Recognition of a viral cap methyltransferase by a helical minibinder

The target was the mRNA cap 0 methyltransferase domain of White bream virus replicase polyprotein 1ab: THASVLSAYTASYKTTAIKSIADNAVVLDIGYGKGNDGPRYAVRPLTVTGIDTAARMLAIADQNKPENVTLVKQGFFTHITKTSNTYTHVIAFNSLHYPLASSHPDTLVQRLPTCPANILIPCHHLLEGIQTPTYSVVKDEDMWCVKVTKNEFIESSYNYDVFVKALESKYHVTIGSLLDCVEKPSTRSITPTLWTAMRNFVNNDQEMQRILSGYITFNLTPL

The starting design was an 89-residue minibinder: FEEELNELKRKVKEFDESGGDPKEKRKRQYKELKEEIEDLKNRIIREVRRLLRAGDDSPAMKRERKRLADMVDEAMELLNLLEWIYKSN

Predicted structure:
């Protein structure tokens, strides 16, 4: 139940974000992964470059790669240094917390293309309760929790305040979380009645509220 | 495509209602449904891409592309629902 609600709220944000991309945009998708977002790109007149460092994930994505998507096995910093593309929109779903953990936020933000962006990042200390710089997030049958090692730079720990300040120097920044999603995902399998029930569940379940609040959205437009 | 999507929704509902079946039977049912939904999704995407390549910007064609794109979203969410049902039982 928690996993299905998280999936629905994530789909709400992803659908809204991808729908906001201008037609004919040249899109950089950072952390393309297995290509779960591919169908949302495939139905739009977009040119998409999906990057990821995980060869196994990209191999899966390549099996059903949309015609308008090009896959590149590169991390963000390598890609942005080598590419000749001029991107007009950036998508980063559940991906930027990795380079943020291994580099200074100013460096990452300076290299982001100066264009609109939609970024979704888990803030894992909120997902396990009290705000601590180290905690365990474990995989559960009904809920996806990332196991975070207690090394100071590993996985889901990044300096939120420094990242926000860096973003604000370059963009108009709108910050929210998955808890802020109110639009029903554009799918008939989640009926208006089911969506209402999910929202009522969230309104009455503090654990689900904590989970959704831990997935931070950054919606950027250039200054 | 709409008829096929409705049929798959019905099959997923039946899968949900049959939660007492043996573990191996449920695993096979899950895999078969997943493959059917993925196949439909890919066929709809192929049609949307064909329409985009044709370049017809008439209002009727724009409505048809949107209708098909919405069906792709429906298929994706049906896959999420199917996975949830399987892992909850």
């Amino acid at each position: 139940t928690h996993a299905s609600v998280l999936s629905a709220y994530t789909a709400s944000y992803k659908t809204t974000a991808i729908k906001s991309i201008a037609d004919n945009a040249v899109v950089l998708d950072i952390g393309y992964g297995k290509g779960n977002d591919g169908p949302r790109y495939a139905v739009r007149p977009l040119t998409v470059t999906g990057i990821d460092t995980a060869a196994r994930m990209l191999a899966i994505a390549d099996q059903n790669k949309p015609e308008n998507v090009t896959l590149v096995k590169q991390g963000f910093f390598t890609h942005i240094t080598k590419t000749s593309n001029t991107y007009t929109h950036v998508i980063a779903f559940n991906s930027l917390h990795y380079p943020l953990a291994s580099s200074h936020p100013d460096t990452l933000v300076q290299r982001l293309p100066t264009c609109p962006a939609n970024i979704l990042i888990p803030c894992h200390h909120l997902l396990e309760g009290i705000q601590t710089p180290t905690y365990s997030v474990v995989k559960d049958e009904d809920m996806w929790c990332v196991k975070v090692t207690k090394n100071e730079f590993i996985e889901s720990s990044y300096n939120y305040d420094v990242f926000v300040k860096a973003l604000e120097s370059k963009y108009h920044v709108t910050i929210g979380s998955l808890l802020d999603c109110v639009e029903k995902p554009s799918t008939r399998s989640i009926t208006p009645t089911l969506w209402t029930a999910m929202r009522n569940f969230v309104n009455n379940d503090q654990e689900m509220q904590r989970i959704l609040s831990g997935y931070i959205t950054f919606n950027l437009t250039p200054l | 495509f709409e008829e096929e999507l409705n049929e798959l929704k019905r099959k997923v509902k039946e899968f949900d209602e049959s939660g007492g079946d043996p573990k191996e039977k449920r695993k096979r049912q899950y895999k078969e449904l997943k493959e059917e939904i993925e196949d439909l999704k890919n066929r709809i995407i192929r049609e949307v891409r064909r329409l985009l390549r044709a370049g017809d910007d008439s209002p009727a064609m724009k409505r048809e592309r949107k209708r098909l794109a919405d069906m792709v979203d429906e298929a994706m969410e049906l896959l999420n629902l199917l996975e949830w049902i399987y892992k909850s039982n």

Every structure and every effect on binding described here was computed, not measured.

In the starting model, binder helices 2 and 3 gathered around target P39, R40, A42 and V43. Binder K41, I45 and M76 lay against the proline, and V48, A69 and V72 against the valine. Binder R49 and R53 formed salt bridges with target E67, while helix 3 also reached target S4 and the stretch from S186 to I190. Each step made substitutions in the current lead, initially this design, and was judged against it.

The first step, K87E, was predicted to be neutral. The helix 3 lysine had no stable target partner, and the variant could not be placed reliably, leaving the glutamate's role unknown. The starting design was retained.

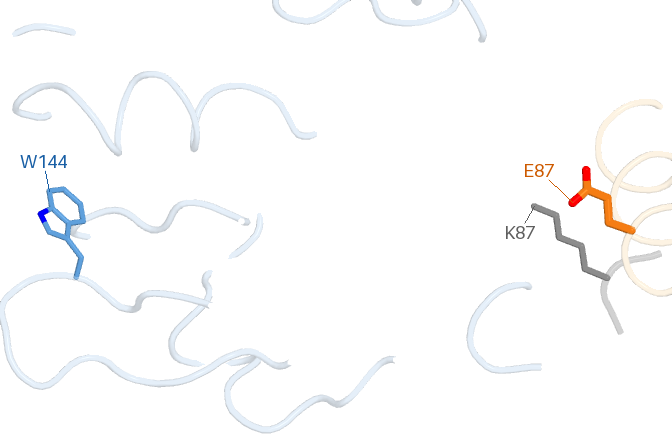
K87E with target W144, showing the old side chain in gray, the new in orange and the target residue in blue. In every panel, a dashed line is a polar contact in that particular model; only those that persist from model to model count as bonds in the text.

I45Y came out behind in the prediction and was dropped. The helix 2 isoleucine had rested on target P39, whereas the tyrosine variant had no dependable binding orientation. A large aromatic ring may have been too bulky for this position.

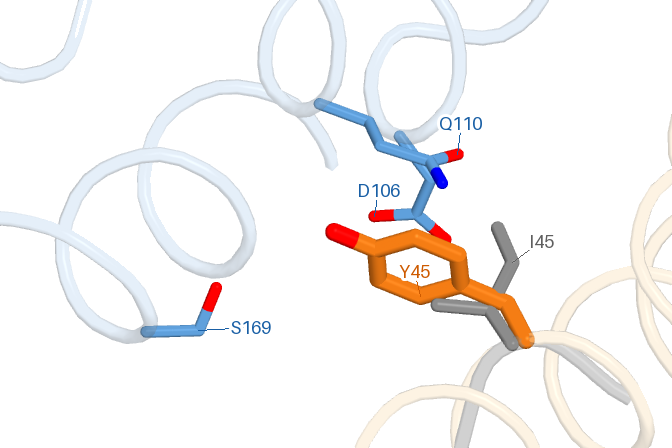
I45Y with target D106, Q110 and S169, the old binder superimposed on the new pose.

With L78Y, predicted affinity was far higher, and the variant became the current lead. The helix 3 leucine had touched target S189 and hydrogen-bonded to it through the backbone. Tyrosine instead formed a hydrogen bond with target T191, a suitable partner for a side chain with a hydroxyl at its tip. Elsewhere, binder D16, D73 and N80 gained contacts with target L194, T15 and A8, respectively, while binder E74 left target T187 and R188. The benefit therefore probably reflected a wider reseating of the interface as well as the new bond.

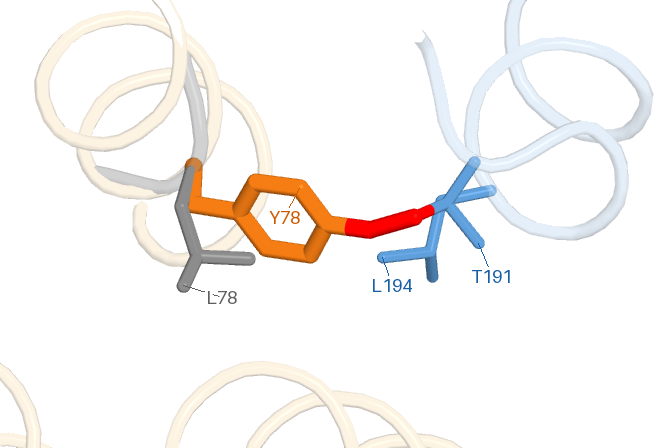
L78Y with target T191 and L194, the old binder superimposed on the new pose.

N80D was predicted to weaken binding and was not kept. Both side chains lay against target A8 from helix 3, so charge was a likelier cause than shape: a carboxylate is costly to strip of water, and alanine offers nothing in return. Binder K66 also came close to the like charge of target R188.

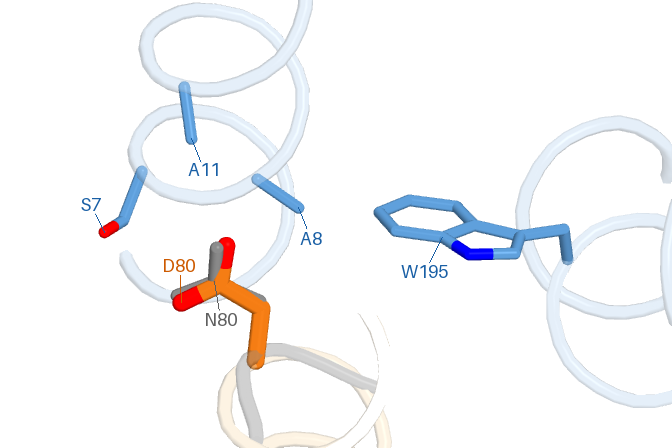
N80D with target S7, A8, A11 and W195.

R53K/Y78L/W84F was far inferior by the score and was rejected. Lysine preserved the salt bridge to target E67, but leucine exchanged the bond to target T191 for a backbone bond to S189. Binder W84, late in helix 3, had spanned target S4, V5, A197, M198 and F201, whereas the smaller phenylalanine found no lasting contact. The pose shifted, bringing binder K9 near the similarly charged target R188. Replacing both tyrosine and tryptophan plausibly loosened this end of the interface, although their shares could not be separated.

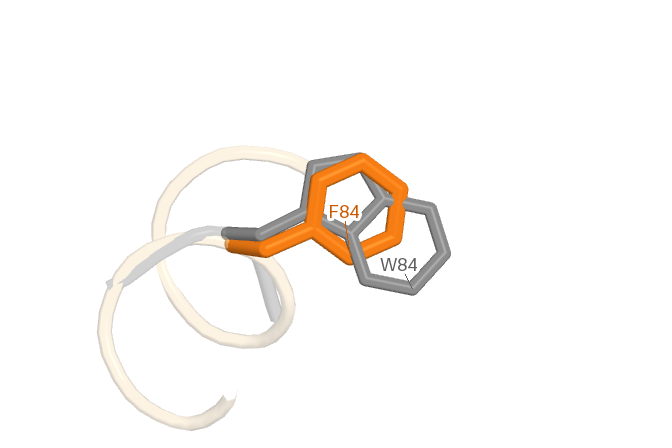
W84F, the old binder superimposed on the new pose, with no target residue near enough to draw.

E35D left predicted affinity essentially unchanged and was not adopted. Neither acid engaged the target from this helix 2 position, and the contacts that came and went elsewhere had no evident net effect.

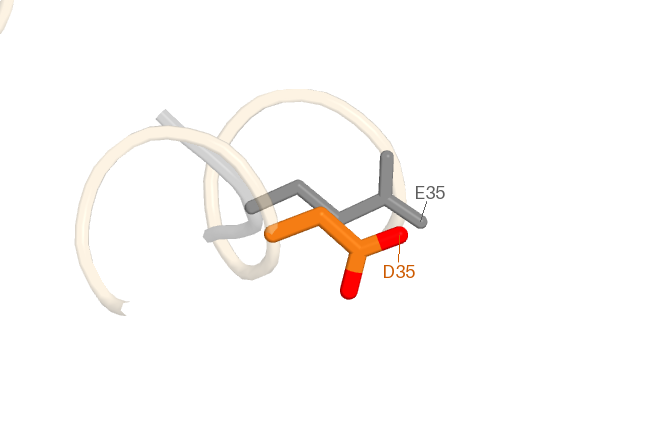
E35D, with no target residue near enough to draw.

E74H/L81M/W84L, all in helix 3, came out level in the prediction, so the current lead stood. Position 74 moved from target S189 to R188. Leucine at 84 kept only target S4 among the tryptophan's partners. Methionine at 81 retained target W195 and M198 and traded L194 for I190 and T191. Its flexible chain, or a new salt bridge between binder E2 and target R188, may have offset the missing ring.

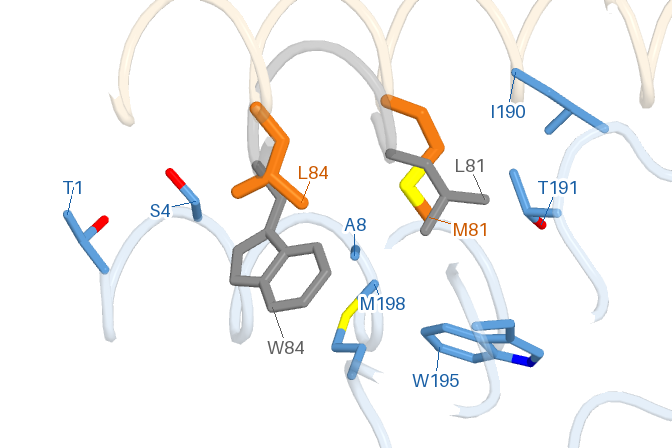
L81M and W84L with target T1, S4, A8, I190, T191, W195 and M198.

I45V/Y78L/W84F was predicted to be deleterious and was set aside. Valine touched target V43 in place of P39, and leucine lay against target I190 without the tyrosine's bond to T191. Phenylalanine this time covered target V5, M198 and F201, part of the tryptophan's footprint, while binder R49 lost its salt bridge to target E67. The recurrence of Y78L/W84F cast suspicion on that pair without isolating either member.

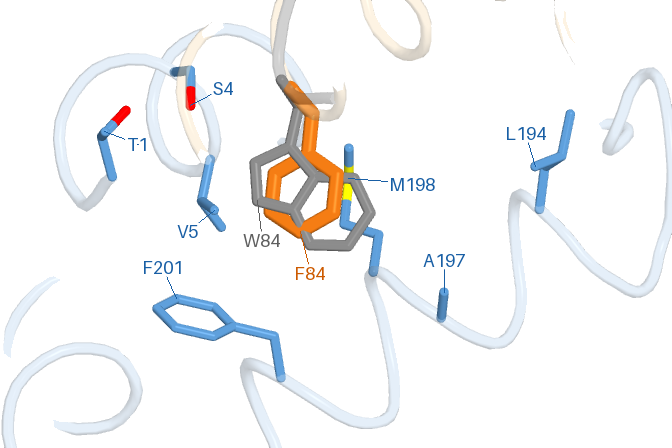
W84F with target T1, S4, V5, L194, A197, M198 and F201.

K13E/D73Y/K87E came out ahead in the prediction and became the current lead. Binder D73, in helix 3, had touched target T15 and paired with K19. Tyrosine gave up the salt bridge but lay across target T15, K19, R40 and V43 and hydrogen-bonded to the R40 backbone. Aromatic rings suit such surfaces because lysine and arginine have long nonpolar stems. In helix 1, E13 reached target L194, where lysine had lacked a partner, and binder E87 replaced a glancing contact with target T1 by a hydrogen bond to S4. The tyrosine offered the richest explanation, but it was not tested alone.

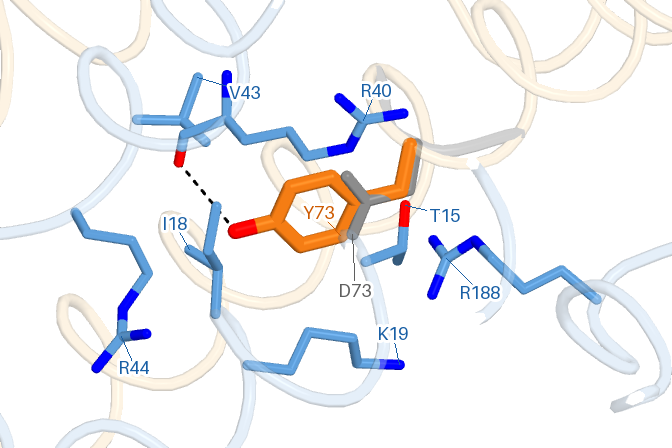
D73Y with target T15, I18, K19, R40, V43, R44 and R188.

The next step, N42D, was equivalent by the score and was not carried forward. Neither side chain at this helix 2 position held a target contact, which may explain why the added charge was tolerated better here than at binder position 80.

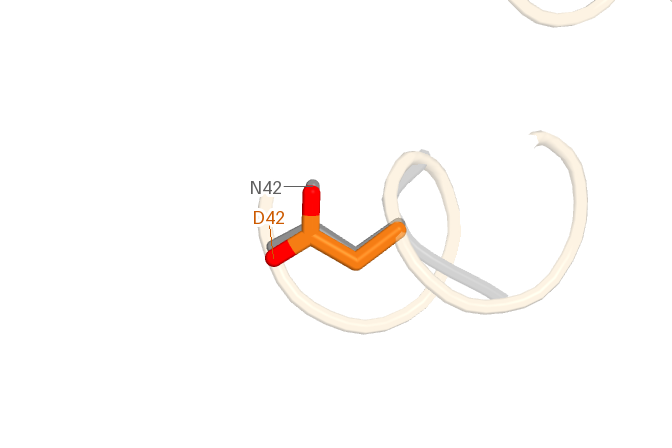
N42D, with no target residue near enough to draw.

D16F/G19A/I45V was predicted to strengthen binding slightly, and all three substitutions entered the current lead. In helix 1, phenylalanine kept the aspartate's contact with target L194 and added A197, presenting a nonpolar ring to a nonpolar patch. Binder loop residue 19 made no persistent contact in either form. Valine kept target V43 but gave up P39. The better chemical match at position 16 was a plausible, unproven source of the small gain.

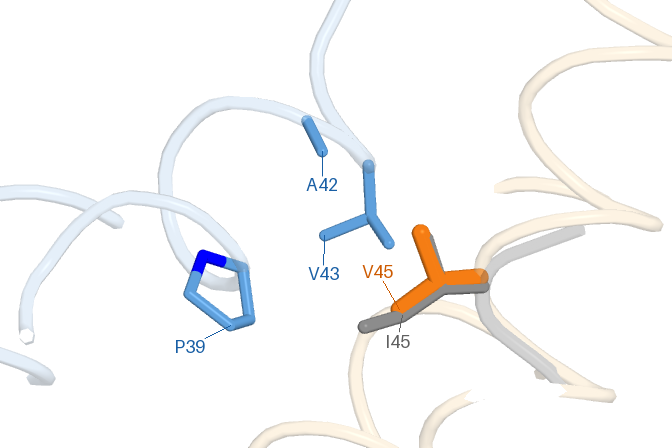
I45V with target P39, A42 and V43.

Predicted affinity was far lower for F16V/V45S/R49I, which was discarded. No trustworthy pose emerged, so only the former contacts offered clues. Binder F16 had covered target L194 and A197, and binder V45 had met target V43. From helix 2, R49 had touched target A42 and N68, bonded to the A42 backbone and paired with E67. Isoleucine cannot supply those polar interactions, and the other two substitutions removed nonpolar surface, so any of the three could have contributed.

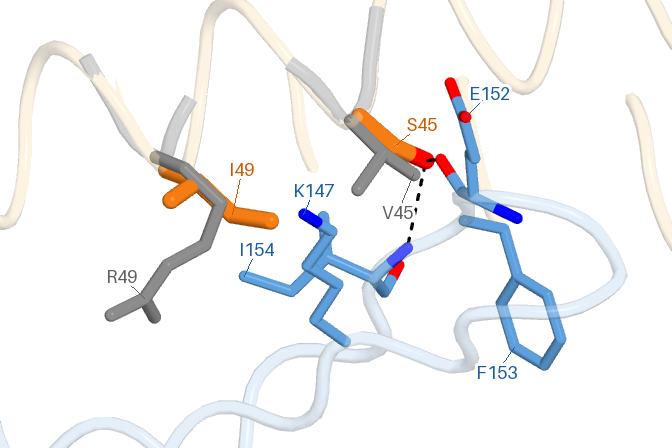
R49I and V45S with target K147, E152, F153 and I154, the old binder superimposed on the new pose.

K41L/R53A/Y78Q was predicted to be neutral, leaving the current lead in place. Leucine settled on target P39, which lysine had only grazed, while alanine lost a salt bridge to target E67. Binder Y78 had by now come to rest on target L194, and glutamine merely brushed T191. The leucine contact and new bonds from binder K9 and D70 to target R188 may have compensated. In this combination, at least, neither R53 nor Y78 of the binder was indispensable.

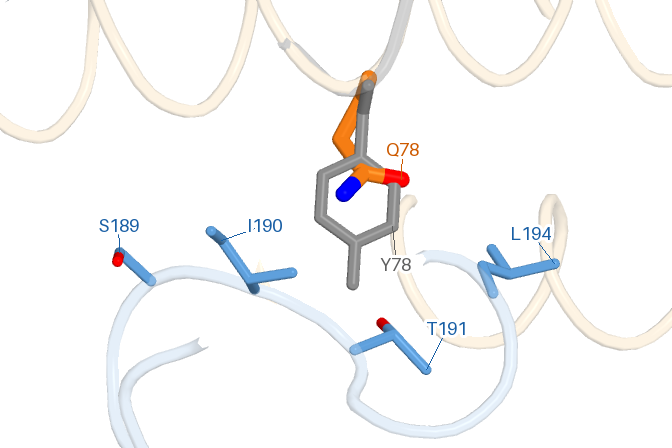
Y78Q with target S189, I190, T191 and L194.

E13M/V45Y/E77A came out far behind in the prediction and was not retained. Binder E13 had contacted target L194, binder V45 had contacted target V43, and E77 in helix 3 had both leaned on and hydrogen-bonded to target W195. The variant's placement was uncertain, as it had been with I45Y alone. That parallel suggested crowding at position 45, although removing the glutamates may have added to the damage.

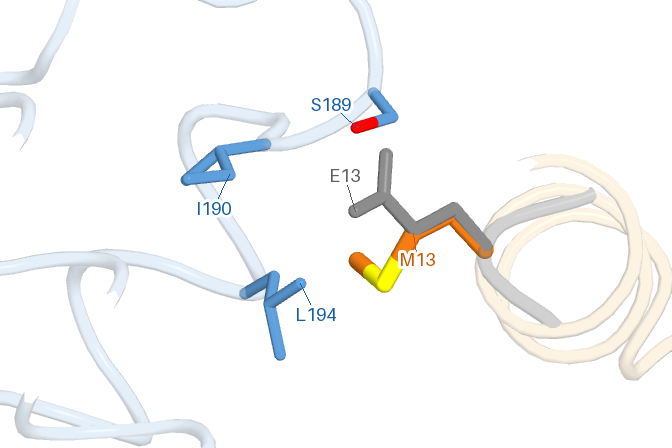
E13M with target S189, I190 and L194, the old binder superimposed on the new pose.

V45I/Y73F/E77F made no appreciable difference to predicted affinity and was not adopted. Isoleucine regained target P39 alongside V43. Binder F73 lost the backbone hydrogen bond but still covered target T15, K19, R40 and V43. Binder F77 likewise lost its bond to target W195 while staying against it and reaching E183. Packing may thus have mattered more than these hydrogen bonds, though new contacts from binder E2 and N6 to target R188 could have masked a cost.

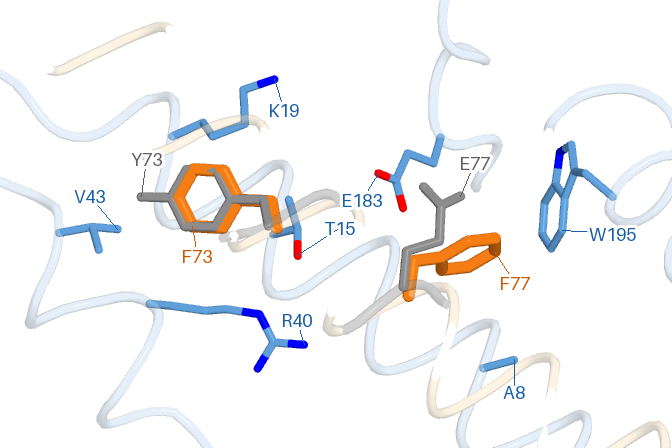
Y73F and E77F with target A8, T15, K19, R40, V43, E183 and W195.

The best design overall, far superior to the start by the score and with a confidently predicted interface, carried K13E/D16F/G19A/I45V/D73Y/L78Y/K87E: FEEELNELKRKVEEFFESAGDPKEKRKRQYKELKEEIEDLKNRIVREVRRLLRAGDDSPAMKRERKRLADMVYEAMEYLNLLEWIYESN

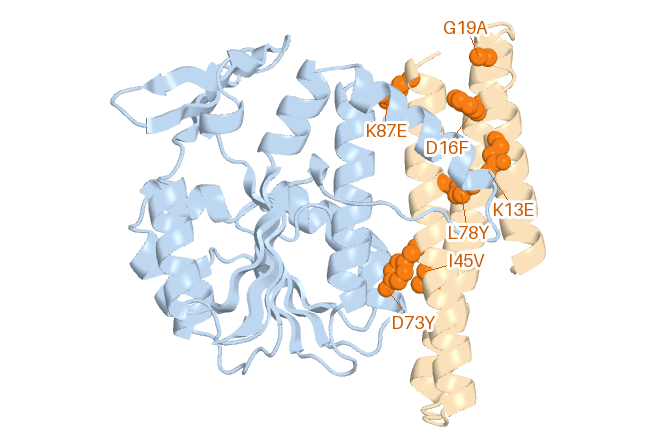
The final complex, with the target in pale blue, the binder in pale orange and side chains that differ from the start as orange spheres.

The predictions favored a binder that joined two largely nonpolar patches. Around target P39 and V43, they favored compact side chains: valine or isoleucine at binder position 45, supported by V48, A69, V72 and the longer M76. Beside these, the best design placed an aromatic ring at 73 across target T15, K19 and R40, and an arginine at 49 to engage target A42 and E67.

Around target L194, W195, A197 and M198, the favored binder presented F16, Y78, L81, W84 and I85, with glutamate or phenylalanine at 77 against target W195. Tyrosine over leucine at 78 was the only gain traced to a single substitution, although glutamine there, like leucine at 84, was tolerated alongside other changes. The predictions argued against tyrosine at 45, aspartate at 80, the Y78L/W84F pair, and giving up the side chains at 16, 45 and 49 together.